The target is a bacterial polymerase nucleotidyl transferase domain-containing protein.

Target sequence: MTSQDQTLVELPLSEPQLAAISRACRQHHVARLYLFGSLLRPDYRPGASDIDLLVEFQTLQPTELVDAYFGLEEQLTDSLGTEVDLVMATARRNPIVQADIDATKQLLYAA

Starting antibody Fv, numbered sequentially along each chain: VH: QVQLVQSGAEVKKPGASVKVSCKAFGYNVLFYYVHWVRQAPGQGLEWVGWIAFHNGRTNYAQKFQGRVTMTRDTSISTAYMELSRLRSDDTAVYYCARQSIFPPYDIIWGQGTMVTVSS VL: DIQMTQSPSSVSASVGDRVTIACRASESIRYKLNWYQQRPGKAPQLLIYAINSLESGVPSRFSGSGSGTDFTLTINSLQPEDFATYYCQQSERRPWTFGGGTKLEIK

All structures and binding effects described here are computed predictions; none was measured.

The first step, heavy-chain Y33->W, ranks far worse than the starting design. This CDR-H1 tyrosine only grazes target E73, and with tryptophan in its place the complex cannot be modelled with confidence. The larger ring may not fit, but so faint a contact does not explain the result.

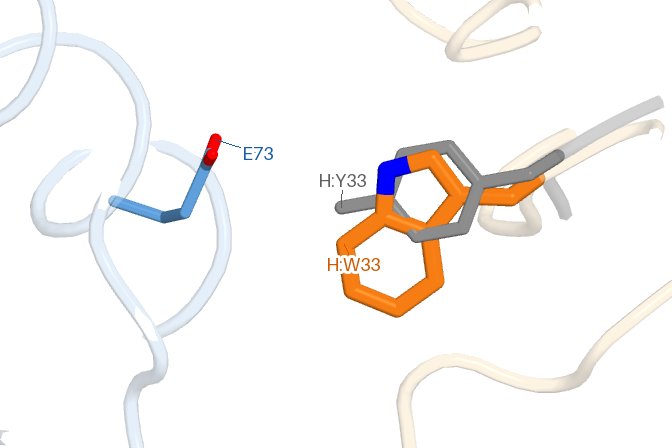
Heavy-chain Y33->W beside target E73, with the old side chain in gray, the new one in orange and the target in blue. Only one of the repeated predictions is pictured each time, with dashes for its possible hydrogen bonds; the discussion ignores those that don't recur across predictions.

With light-chain Y31->L, in CDR-L1, predicted affinity falls sharply. The tyrosine rests against target V97 and D100, both in a helix, whereas the leucine variant has no reliable placement on the target. Leucine is hydrophobic but shorter and lacks a flat ring, so it may be unable to cover the same surface.

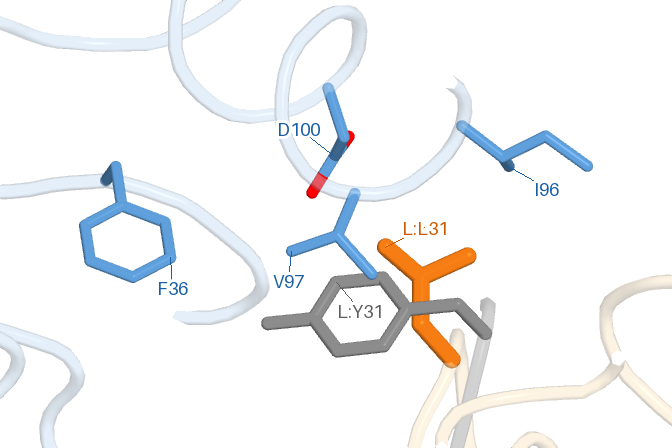
Light-chain Y31->L with target F36, I96, V97 and D100.

At the same position, light-chain Y31->I gives a far poorer predicted binder than the start. Again, no trustworthy model shows what replaces the packing against target V97 and D100. The leucine and isoleucine results together suggest that hydrophobicity is not enough here, and that the reach or shape of an aromatic ring matters.

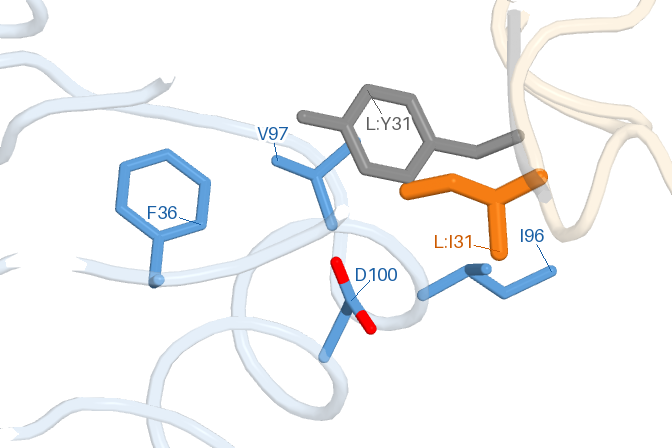
Light-chain Y31->I with target F36, I96, V97 and D100.

Light-chain E92->F, in CDR-L3, is far inferior by the score. The glutamate lies near target D43, another negative charge, so removing it might seem helpful, yet the phenylalanine variant has no convincing bound arrangement. The starting contacts do not account for this.

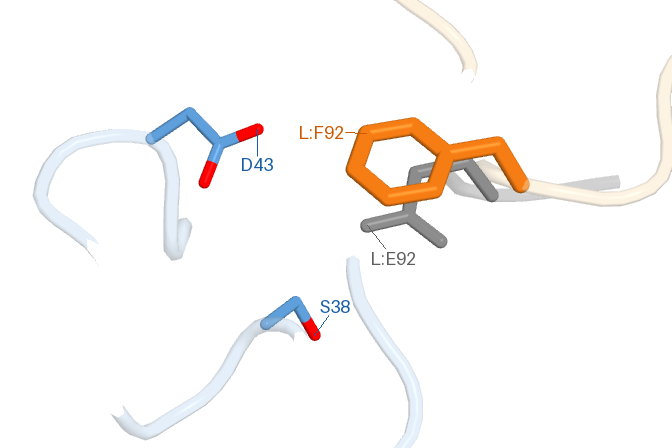
Light-chain E92->F near target S38 and D43.

The next step pairs heavy-chain N55->H with light-chain R30->S, and predicted affinity is lower. In CDR-H2, the asparagine only brushes target E74, and the histidine is similarly peripheral to target F70, E73 and E74. In CDR-L1, the arginine forms salt bridges with target D52 and D100 and lies against target G37 and the like-charged R41. Serine keeps just a glancing contact with R41, which now forms a salt bridge with light-chain E92. Losing the arginine's bridges is a plausible cost, although the effects of the two mutations cannot be separated.

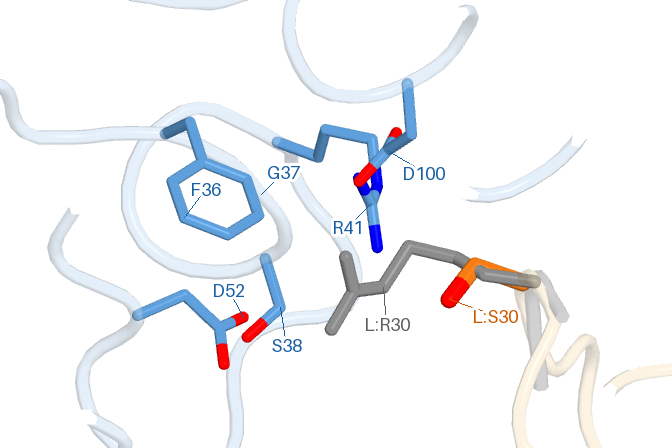
Light-chain R30->S among target F36, G37, S38, R41, D52 and D100.

Combining heavy-chain F102->L with light-chain R94->I makes predicted affinity fall steeply. Beforehand, the CDR-H3 phenylalanine sits against target Y69. The CDR-L3 arginine forms a salt bridge with target D50, hydrogen-bonds to the target backbone at G47 and A48, and leans on target A48 and E83. The double mutant cannot be placed confidently, and either mutation, or both, could be responsible.

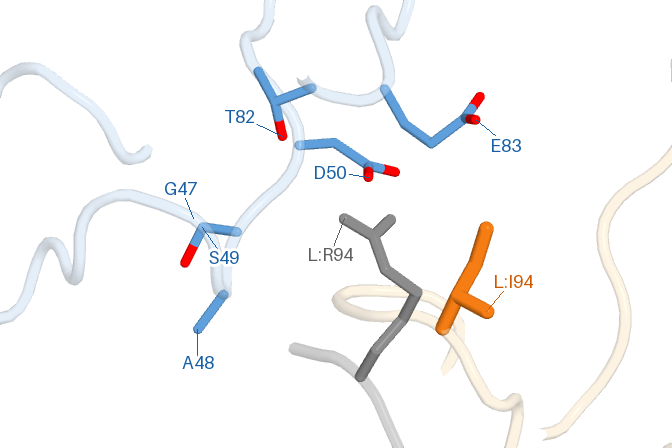
Light-chain R94->I with target G47, A48, S49, D50, T82 and E83.

Heavy-chain F102->I, made alone, ranks far worse. It removes the ring that meets target Y69 and leaves the binding geometry uncertain. Since this mutation is isolated, it suggests that the position needs an aromatic side chain, whose broad face a short, branched one cannot imitate. The leucine in the previous step may have the same limitation.

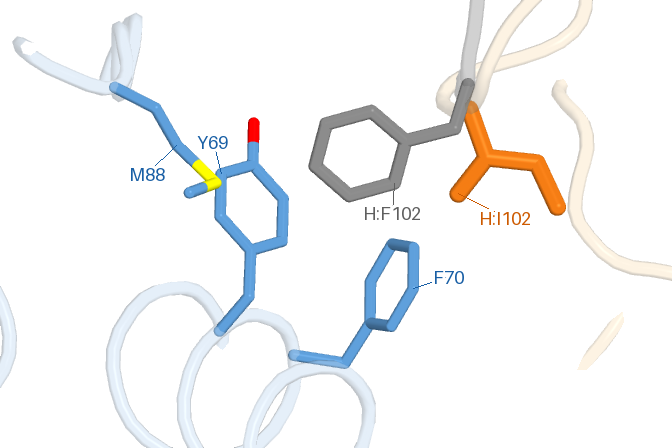
Heavy-chain F102->I, laid onto the earlier design's pose, with target Y69, F70 and M88.

With heavy-chain R57->N, in CDR-H2, predicted affinity is much lower. The arginine lies along target T77 and forms salt bridges with target E73 and E83, while the asparagine variant yields no dependable complex. A short, neutral amide probably lacks both the reach and the charge to engage this acidic patch. The starting design is still the best design so far.

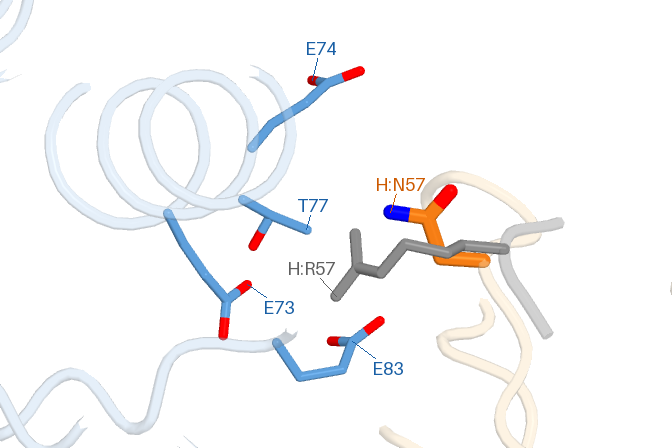
Heavy-chain R57->N with target E73, E74, T77 and E83.

With light-chain R94->Y, predicted affinity rises, and this variant becomes the best design so far. Tyrosine keeps the backbone-to-backbone hydrogen bond with target A48, lies along the target loop from A48 to D50, and replaces the salt bridge to D50 with a hydrogen bond. Elsewhere, heavy-chain Y33 gains packing and a hydrogen bond with target E83, while some contacts disappear, including the salt bridge from light-chain E27 to target R45. A positive charge thus appears dispensable at light-chain position 94, perhaps provided the side chain still offers target D50 a polar partner.

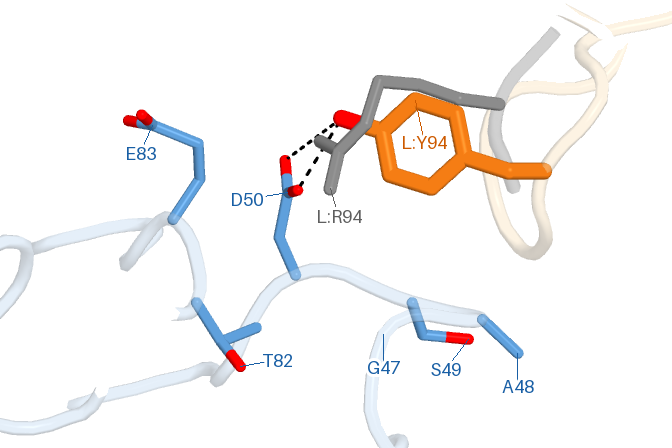
Light-chain R94->Y with target G47, A48, S49, D50, T82 and E83.

On that new background, light-chain R93->H ranks far worse. This CDR-L3 arginine sits near the positive target residues R41 and R45, but it also touches target A48 and holds target D43 through a salt bridge and a hydrogen bond to its backbone. Histidine merely skims target R45, A48 and S49. Light-chain S28 and E92 also lose their polar contacts with target R41, although light-chain E27 regains its bridge to target R45. The shorter, mostly neutral side chain seems unable to hold this target loop in the same way.

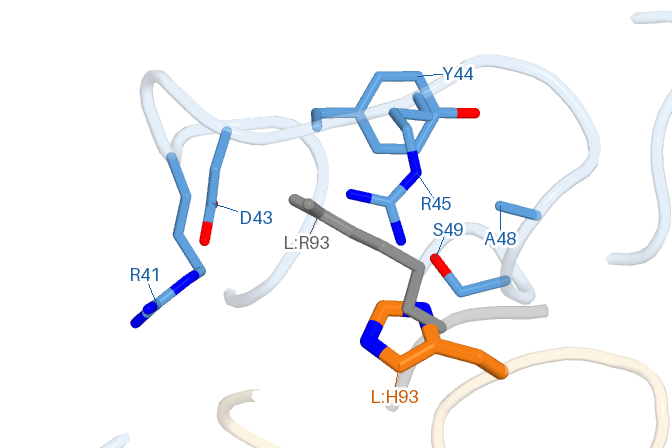
Light-chain R93->H with target R41, D43, Y44, R45, A48 and S49.

Light-chain R93->Y is a poorer predicted binder than the best design so far, so the arginine stays. Tyrosine settles against target R45, A48 and S49, which may explain why it costs less than histidine. Both replacements lose the interactions with target D43, suggesting that packing alone does not make up for them.

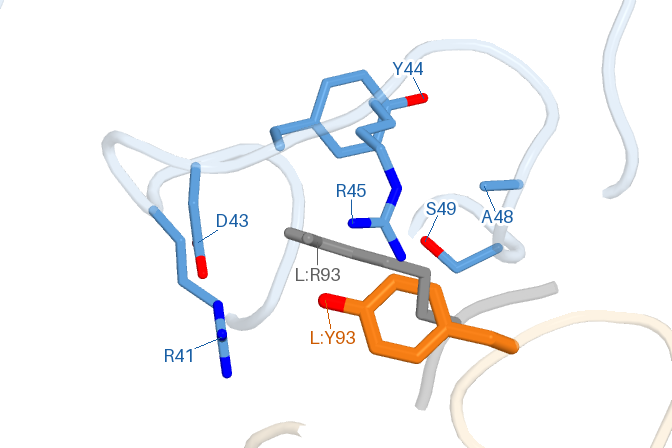
Light-chain R93->Y with target R41, D43, Y44, R45, A48 and S49.

In CDR-L2, light-chain N52->I is superior by the score and is carried forward. The asparagine hydrogen-bonds to target N94, whereas isoleucine packs against both N94 and I96 of the target. A surface hydrogen bond competes with water and often contributes little, so covering the hydrophobic I96 is probably the better trade.

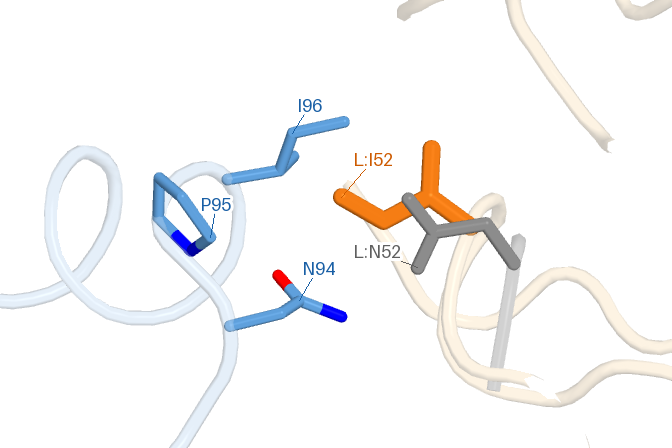
Light-chain N52->I beside target N94, P95 and I96.

Heavy-chain F31->Y together with light-chain Y31->F leaves predicted affinity about the same, and neither mutation is kept. In CDR-H1, either ring rests on target F70. In CDR-L1, phenylalanine retains the tyrosine's contacts with target V97 and D100 and adds target F36. Elsewhere, heavy-chain F102 loses touch with target M88. The hydroxyl groups seem to matter little, although opposing effects of the two mutations could cancel.

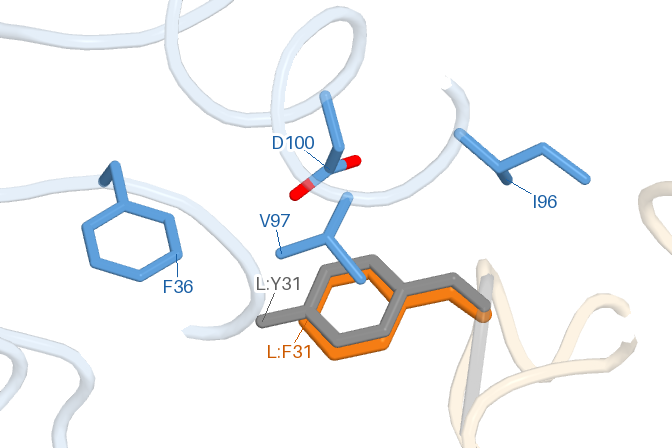
Light-chain Y31->F with target F36, I96, V97 and D100.

The next step combines heavy-chain P103->D with the reversion light-chain Y94->R; predicted affinity is higher, and both mutations enter the best design so far. The CDR-H3 proline has no consistent contact with the target, but aspartate lies against target R92 and forms a salt bridge with it. The restored light-chain arginine exchanges the tyrosine's loop packing and hydrogen bonds for salt bridges to target D50 and E83.

Other contacts shift too. Heavy-chain F31 moves from target F70 to P62, heavy-chain Y33 meets target Y69 and F70, and heavy-chain W50 and R57 let go of target E83. It is tempting to credit the aspartate, since tyrosine outranks arginine in the earlier single comparison. However, the background has changed and neither mutation is tested alone on it, so the gain belongs to the pair.

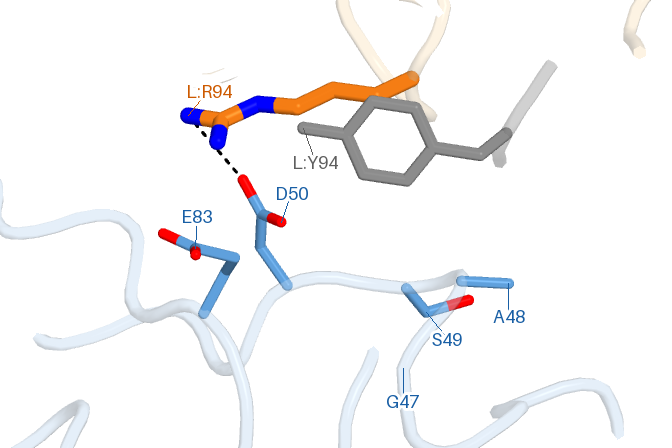
Light-chain Y94->R with target G47, A48, S49, D50 and E83.

Light-chain I51->T, in CDR-L2, ranks worse and is not kept. Isoleucine nestles against target I96, while the smaller, polar threonine makes no lasting contact with the target. Hydrogen bonds appear from light-chain Y31 to target D100 and from light-chain Y49 to target R92, and the backbone hydrogen bond between heavy-chain Y105 and target R92 is lost. As at the neighbouring position, the result suggests that target I96 is best met by a hydrophobic side chain.

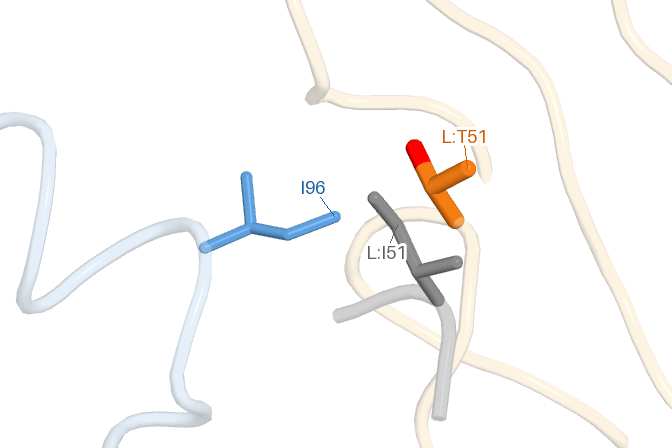
Light-chain I51->T beside target I96.

The best design overall differs from the start by heavy-chain P103->D and light-chain N52->I. It ranks far better than the start, and its interface is modelled with confidence.

Final antibody Fv: VH: QVQLVQSGAEVKKPGASVKVSCKAFGYNVLFYYVHWVRQAPGQGLEWVGWIAFHNGRTNYAQKFQGRVTMTRDTSISTAYMELSRLRSDDTAVYYCARQSIFDPYDIIWGQGTMVTVSS VL: DIQMTQSPSSVSASVGDRVTIACRASESIRYKLNWYQQRPGKAPQLLIYAIISLESGVPSRFSGSGSGTDFTLTINSLQPEDFATYYCQQSERRPWTFGGGTKLEIK

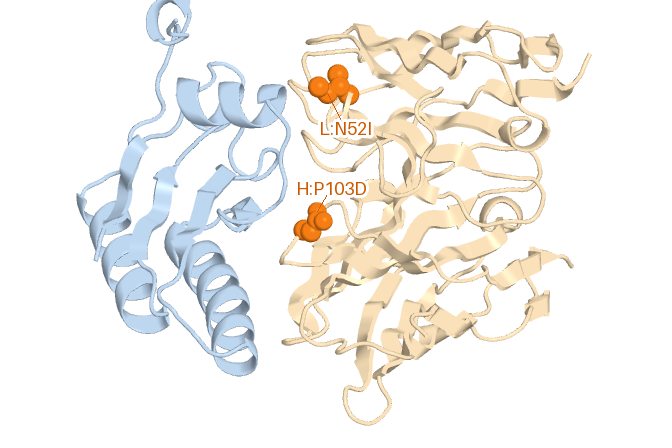
The whole final complex, with the target in pale blue, the binder in pale orange and the side chains that differ from the start as orange spheres.

Against this target, the predictions favor positive side chains facing the acidic patches. In the final model, heavy-chain R57 meets target E73, E74 and D78, light-chain R30 meets target D52 and D100, and light-chain K32, never varied, meets target D52 and D85. Light-chain position 94 accepts arginine or tyrosine opposite target D50. Target R92 appears to suit an acidic partner such as heavy-chain D103, though that mutation is tested only in a pair.

For packing, the predictions favor isoleucines at light-chain positions 51 and 52 around target I96, an aromatic ring at light-chain position 31 against target V97 and D100, and phenylalanine at heavy-chain position 102, which ends up against target L65 and M88. They argue against replacing those rings with branched aliphatic side chains, or heavy-chain R57 with a short, neutral one. They also disfavor tryptophan at heavy-chain position 33, phenylalanine at light-chain position 92, and histidine or tyrosine in place of light-chain R93.